The target, a STAS/SEC14 domain-containing protein from Chryseolinea soli: MQLFFETDYIIISYDKANQVLVGKWKIAPTSAEFREGMNSLIAAMEHFKTGKILTDTTYLGTIHPNDQRWSATEWKQRATKVGYSKIAIIIPADVFTQMAVEDTINQLESPLLFAYFNNTEDAIDWIK

The starting binder, a nanobody (VHH) of 122 residues: QVQLQESGGGLVQPGGSLRLSCSASGSLSELFLAGWYRQALGKQRELVANILDDGSTDYIDSVKGRFTISRDNAKNMVYLQMNSLKPEDTAVYFCNAEKLRREYLFLPISYWGQGTQVTVSS

Here is the predicted structure of the unmutated complex.
């Protein structure tokens, strides 16, 4: 694992063996910190020439609807231009259980491959 | 669960026009984002246009001024008016819509249609 970027709220590292960016949200960020961390993921994808992201969102908390909109539009467009293709998302186990059926259907239909997990091992096996 | 169904694709000459329609099986007003993507043979699917629930729009540079996205929440419809069509616009066009999650997650729920073929040839 090669460290790329670390602040109080996110750590971003590169797993060279699997060519996967590994992001971990360490605390719930403010809106500005969320966007900075997401933009740093784009910078990391461009630097390491990878479009695969594994992100641990266990501590991410509530994301403002405006930031959800931003991530689905501006961020996704910019990320796709630098090769963004696949994301594995680690979430709290109670959230994972609640949303598994609807999100399974979404994963089958999405042109950007993404999947939710409640543990790191399964997320790595899927993304690698 | 929202289901999306596209219509309006076809064969058209360069310089021609087509209007794509996308029917949503749920309330479109619950979807903060609707859009159109396209996928040419052998290429990755790419964004064409988005429209947000506040009416704001965004387009890729290659279609700006030629394509217009609109939405009619009362009819649960999203439209793409395509004018001045070029051979490079040939692709399967997919309707996309996204719903904000009510839970503490940053990725919206994304829905896709089955696609409609647009072919522009002389």
């Amino acid at each position: 694992m090669q460290l790329f970027f670390e602040t109080d709220y996110i750590i971003i590292s590169y797993d060279k063996a699997n060519q996967v960016l590994v992001g971990k949200w360490k605390i719930a960020p403010t809106s500005a910190e969320f966007r900075e961390g997401m933009n740093s993921l784009i910078a990391a994808m461009e630097h390491f020439k990878t479009g695969k992201i594994l992100t641990d969102t266990t501590y991410l908390g509530t994301i403002h609807p405006n930031d959800q909109r931003w991530s689905a539009t501006e961020w996704k467009q910019r990320a796709t231009k630098v090769g963004y293709s696949k994301i594995a998302i680690i979430i709290p186990a109670d959230v994972f259980t609640q949303m598994a059926v609807e999100d399974t259907i979404n994963q089958l239909e999405s042109p950007l491959l993404f999947a939710y997990f409640n543990n790191t091992e399964d997320a790595i096996d899927w993304i690698k | 669960q929202v289901q999306l169904q596209e219509s309006g694709g076809g064969l058209v000459q360069p310089g021609g026009s087509l209007r794509l329609s996308c029917s949503a099986s749920g309330s479109l007003s619950e979807l903060f984002l609707a859009g159109w993507y396209r996928q040419a043979l052998g290429k990755q699917r790419e964004l064409v246009a988005n429209i947000l629930d506040d009416g704001s729009t965004d387009y890729i540079d290659s279609v700006k001024g030629r394509f217009t996205i609109s939405r009619d929440n009362a009819k649960n419809m999203v439209y793409l008016q395509m004018n001045s069509l070029k051979p490079e616009d040939t692709a399967v066009y997919f309707c996309n819509a996204e719903k904000l999650r009510r839970e503490y997650l940053f990725l919206p729920i994304s829905y896709w249609g089955q696609g409609t073929q647009v072919t522009v040839s002389s």

The site combined helices, strands and loops of the target. The binder's CDR1 and CDR2 lay against a helical stretch bearing target R69, A72, T73 and Q77, while CDR3 reached toward hydrophobic target residues including F34, M38 and I89. Numbering is sequential along each chain rather than by an antibody scheme, and residues belong to the binder unless marked as the target's. All structures and outcomes here were computed, and none was measured in an assay.

The first variant combined F32D in CDR1 with R101M in CDR3, and the prediction placed it below the starting design, which stayed the running best. F32 had packed against target R69 and A72. R101 had formed a salt bridge with target D103 and hydrogen bonds with target Q68 and Y116. The variant could not be positioned reliably. Losing an aromatic ring or a paired charge could each have hurt, but the two effects were not separated.

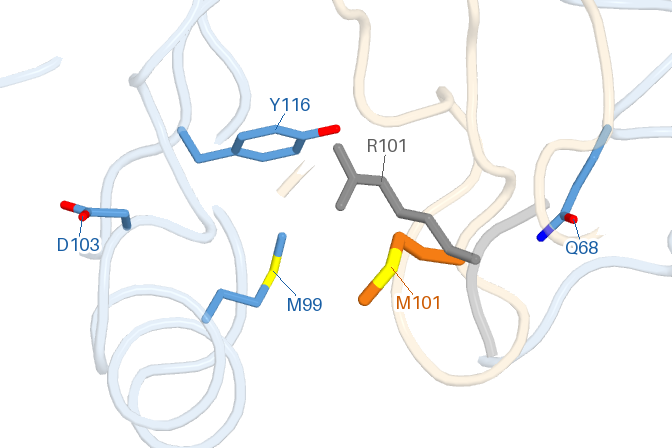
R101M beside target Q68, M99, D103 and Y116, with the old side chain gray, the new one orange and the target's residues blue. Each close-up shows one of several predicted models, with close polar atoms joined by dashes; the text counts only contacts that most of the models share.

L107D, in CDR3, was flagged for a drop in predicted affinity. The leucine had rested on I89 in a target strand, and no dependable structure emerged with aspartate. Moving a carboxylate from water onto a hydrocarbon surface is costly, which probably explained the loss.

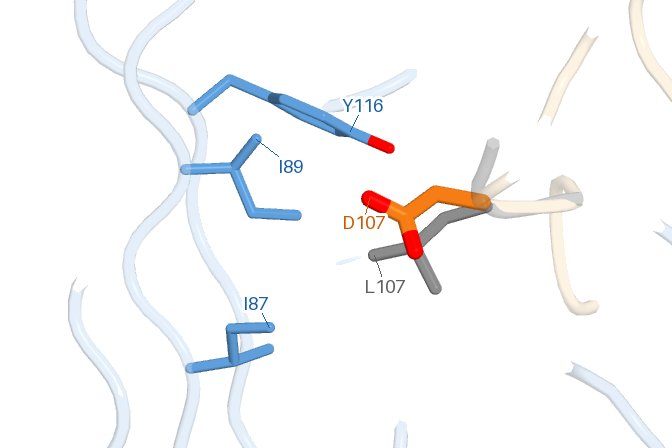
L107D, laid onto the earlier design's pose, near target I87, I89 and Y116.

With L100G, also in CDR3, affinity was expected to decrease. L100 had lain across target P65, Q68 and R69, whereas the variant's placement was uncertain. Glycine offers no side chain for packing and loosens the backbone, and either effect might have mattered.

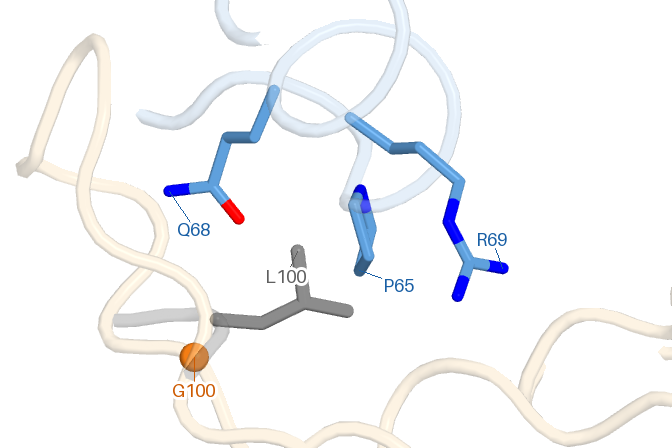
L100G beside target P65, Q68 and R69.

Variant F32Y had lower predicted affinity than the running best. The edit added only a hydroxyl to the ring that had met target R69 and A72, yet it left no trustworthy model of the complex. Perhaps the hydroxyl lacked room or a hydrogen-bonding partner there.

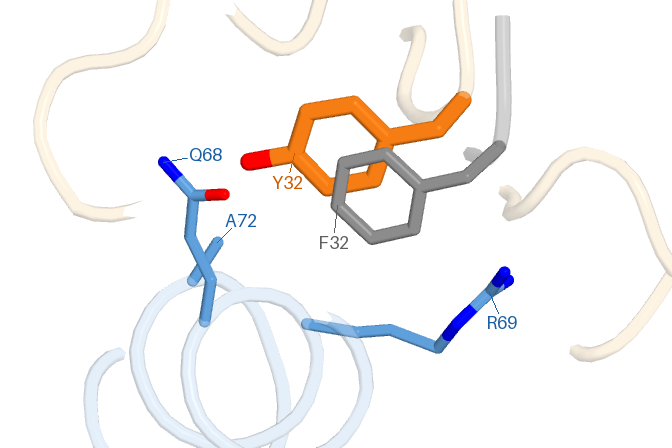
F32Y beside target Q68, R69 and A72.

Modelling put the pair F32H and Y104M below the running best. Histidine brought a smaller, more polar ring to the position facing target R69 and A72, and methionine replaced a CDR3 tyrosine that had leaned on target G61. The new contacts could not be established. Although neither edit was isolated, all three replacements of F32 were consistent with a preference for phenylalanine.

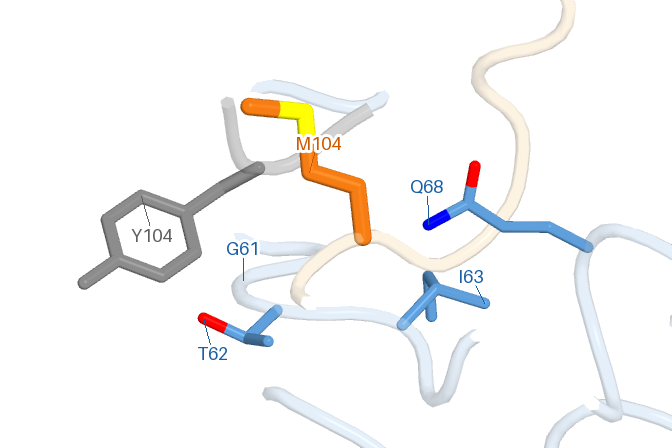
Y104M, superposed on the earlier design's pose, near target G61, T62, I63 and Q68.

For E103K in CDR3, predicted affinity came out about flat, and the edit was not kept. The glutamate had only grazed target V95 and M99, and the lysine found no lasting partner. Elsewhere, Y111 lost its hydrogen bond to target E102. Tolerance of a charge reversal suggested that charge mattered little at this position.

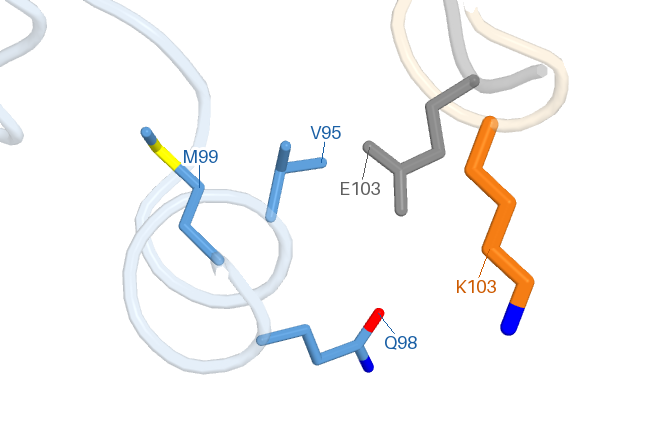
E103K near target V95, Q98 and M99.

With E103P at the same position, affinity was expected to increase, and this variant became the running best. The proline merely brushed target T62 and I63, in place of the glutamate's faint contact with target V95 and M99. Its neighbours changed more: L105 gained a backbone hydrogen bond to target Q68 and F106 reached target I89, while L100 left target P65. Proline restricts the backbone, so it may have favored a loop shape that fitted the site, something lysine would not have enforced.

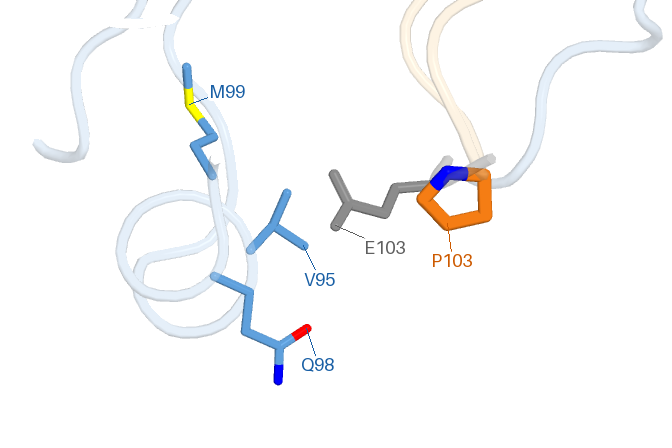
E103P near target V95, Q98 and M99.

Variant Y104W, built on the E103P design, had lower computed affinity than that running best. Y104 now packed against target V95 and shared a backbone-to-backbone hydrogen bond with target I63. Tryptophan kept the packing but lost the bond. The larger ring plausibly pulled the main chain out of position, which is one way a side-chain edit can break a backbone interaction.

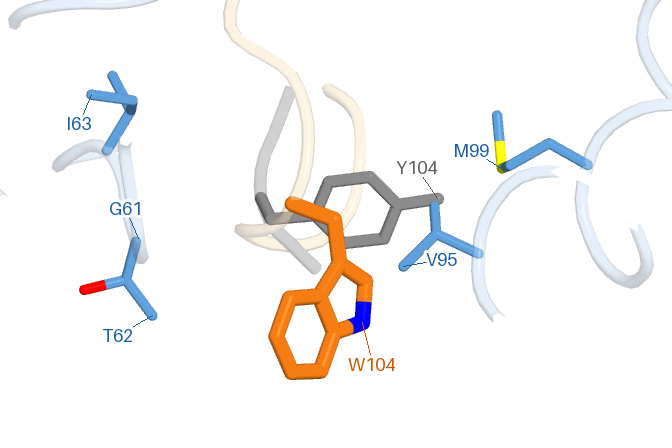
Y104W among target G61, T62, I63, V95 and M99.

The prediction for L100Y with Y111R, both in CDR3, fell below the running best. L100 had been in contact with target Q68, and Y111 with target N106. The variant gave no reliable binding arrangement to compare. A bulkier ring at position 100 or a new charge at 111 could have been responsible.

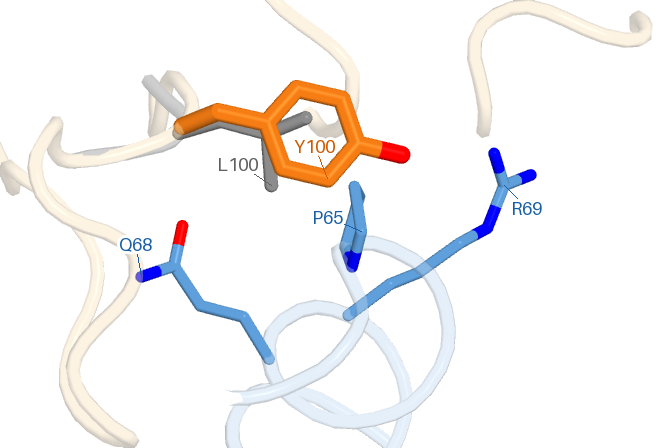
L100Y beside target P65, Q68 and R69.

P108A, in CDR3, registered a steep fall in predicted affinity. The proline had sat against target A72, and the alanine variant could not be placed with confidence. That modest contact seemed too little to explain so large a loss, so the proline ring probably also held the neighbouring hydrophobic residues in shape.

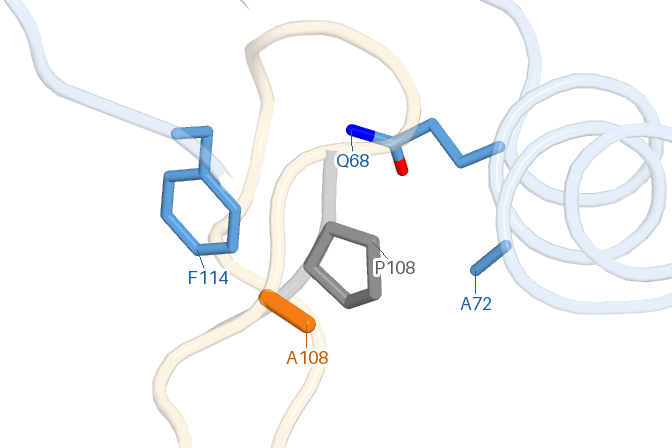
P108A beside target Q68, A72 and F114.

With L107F, affinity was expected to increase greatly, and the edit joined E103P in the running best. Leucine had packed against target I89 and F114, with a backbone hydrogen bond to target Y116. Phenylalanine kept all of these and added target S71, W75 and I87, spanning helix and strands. F106 gained target W25 and lost target T55, and framework Y37 lost a hydrogen bond to target K76. Taken with L107D, the result suggested a hydrophobic pocket that leucine had only partly filled.

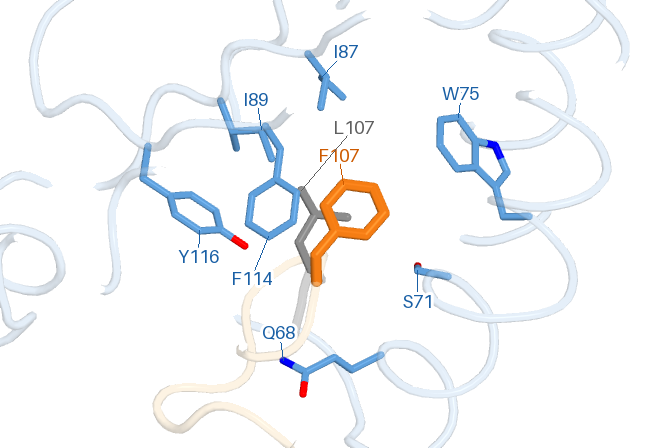
L107F among target Q68, S71, W75, I87, I89, F114 and Y116.

The variant pairing D58Y in CDR2 with F106I in CDR3 had higher predicted affinity, and both edits were carried forward. Position 58 exchanged a hydrogen bond to target Q77 for packing against the same residue. I106 retained target F34, M38 and I89 and the backbone hydrogen bond to target S71, but gave up target W25, T57, L60 and I63. L105 also lost touch with target M99.

The contacts alone did not explain the gain. Tyrosine may have covered the helix better, or isoleucine may have fitted more easily beside F107, but neither edit could be credited separately.

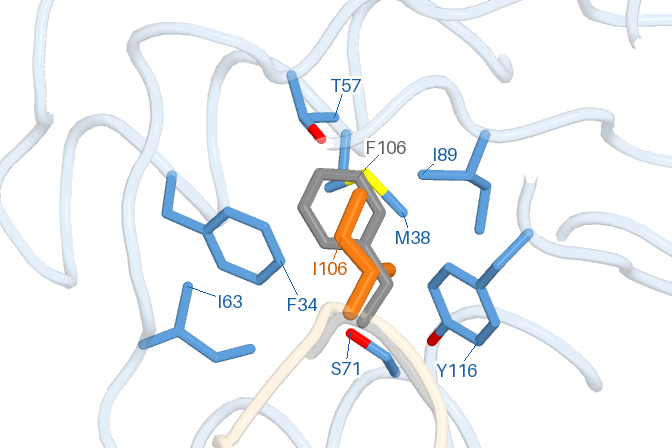
F106I among target F34, M38, T57, I63, S71, I89 and Y116.

Modelling placed L100R far below the new running best. Leucine had packed against target Q68 and R69, whereas arginine only skimmed target E102, and the binder shifted on the target. F107 picked up target A72, but L33 lost target T73, and R101 lost both its backbone hydrogen bond to target Q68 and its salt bridge to target D103. A long, positive side chain probably could not settle beside target R69. With the glycine and tyrosine variants, this pointed to a need for a medium-sized hydrophobic residue.

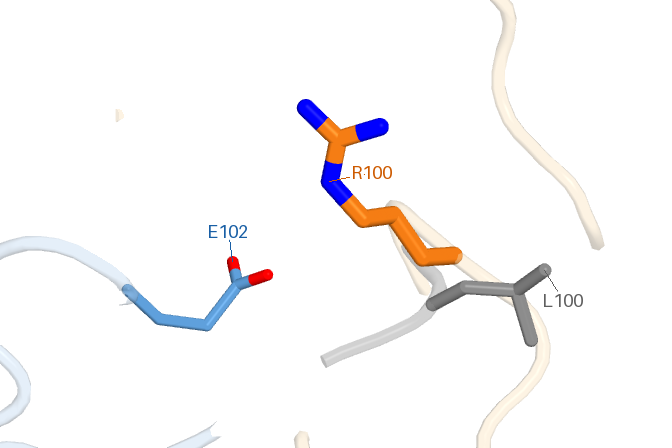
L100R near target E102, with the old binder laid onto the new pose.

R102E, in CDR3, left predicted affinity roughly unchanged and was not adopted. Neither side chain held a stable contact with the target, which likely explained why reversing the charge did so little. Next door, R101 stopped packing against target Y116 at no evident cost.

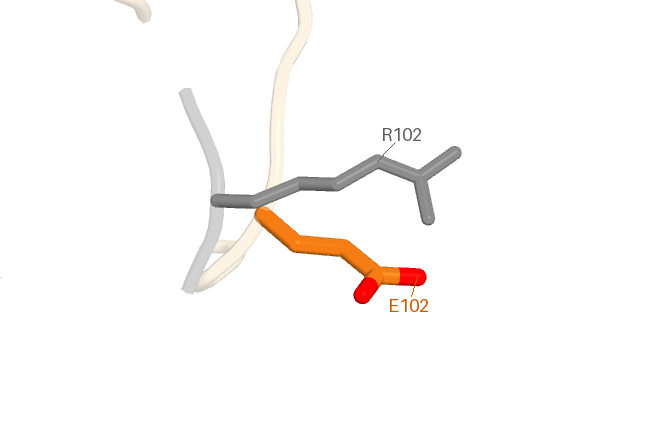
R102E, with no target residue close enough to be drawn.

With R101D and L105K together in CDR3, affinity was expected to decrease. Aspartate put a negative charge near target D103, where arginine had made a salt bridge. K105 formed its own bridge to target D103 and kept the leucine's contacts with target Q68 and Y116, but not with target I91. The loop's bonding also changed: the backbone hydrogen bond with target I63 passed from Y104 to P103, and R102 gained one to target Q68. The new salt bridge apparently did not make up for the repulsion and lost packing, though each edit's share was unknown.

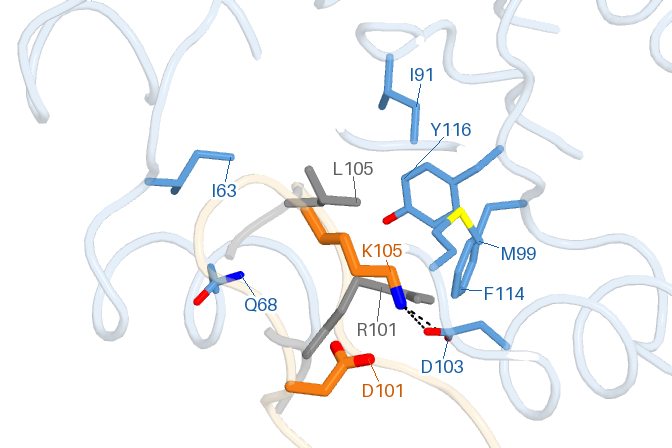
R101D and L105K among target I63, Q68, I91, M99, D103, F114 and Y116.

The variant carrying Y104I and I106F had far lower predicted affinity than the running best. I104 preserved the tyrosine's backbone bond with target I63 and its packing against target I63 and P65, and added target Q68. The restored F106 regained target W25, T57, L60 and I63, while F32 replaced L33 against target T73. These broader contacts did not account for the loss. Crowding between F106 and F107 would fit both this result and the earlier gain with D58Y and F106I, but removal of the Y104 ring could equally have mattered.

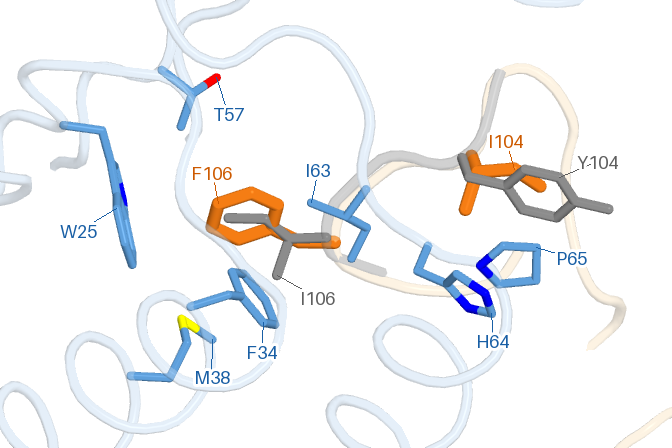
Y104I and I106F among target W25, F34, M38, T57, I63, H64 and P65.

The best design overall carried D58Y, E103P, F106I and L107F. It was predicted to bind far better than the starting design, and its interface was modelled with confidence.

Its sequence: QVQLQESGGGLVQPGGSLRLSCSASGSLSELFLAGWYRQALGKQRELVANILDDGSTYYIDSVKGRFTISRDNAKNMVYLQMNSLKPEDTAVYFCNAEKLRRPYLIFPISYWGQGTQVTVSS

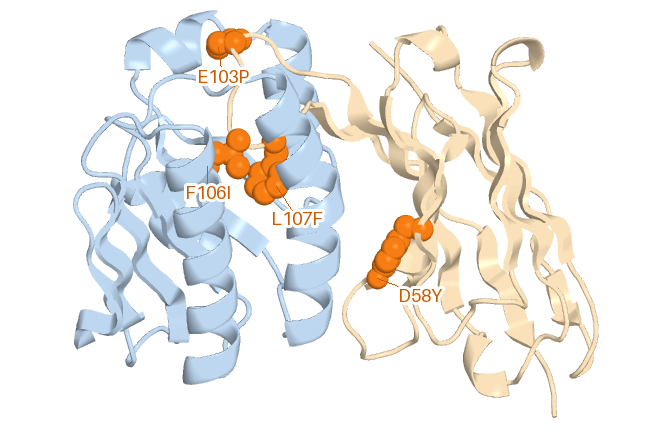
The whole final complex, with the target pale blue, the binder pale orange and the side chains that differ from the start as orange spheres.

Against this target, the predictions favored a well-shaped, hydrophobic CDR3, secured by backbone hydrogen bonds to target I63, Q68, S71 and Y116. The clearest preference was for phenylalanine at 107, against target W75, I87, I89 and F114. Beside it, isoleucine at 106 met target F34 and M38, although it was favored only in combination with tyrosine at 58, on target Q77. Prolines were preferred at 103 and 108, probably for loop shape. Leucine at 100 and phenylalanine at 32 suited the helical surface around target R69. The best design also retained tyrosine at 104, leucine at 105 and arginine at 101, the last paired with target D103.

The predictions disfavored charge at the packing positions 100 and 107, trimming of 100 or 108, a more polar ring at 32 and tryptophan at 104. An acid facing target D103 also looked unfavorable, though it was seen only alongside another edit. Charge reversals at binder positions 102 and 103 offered nothing. More contact was not by itself a sign of better predicted binding: the favored side chains appeared to fill the hydrophobic site while preserving the loop's backbone bonds.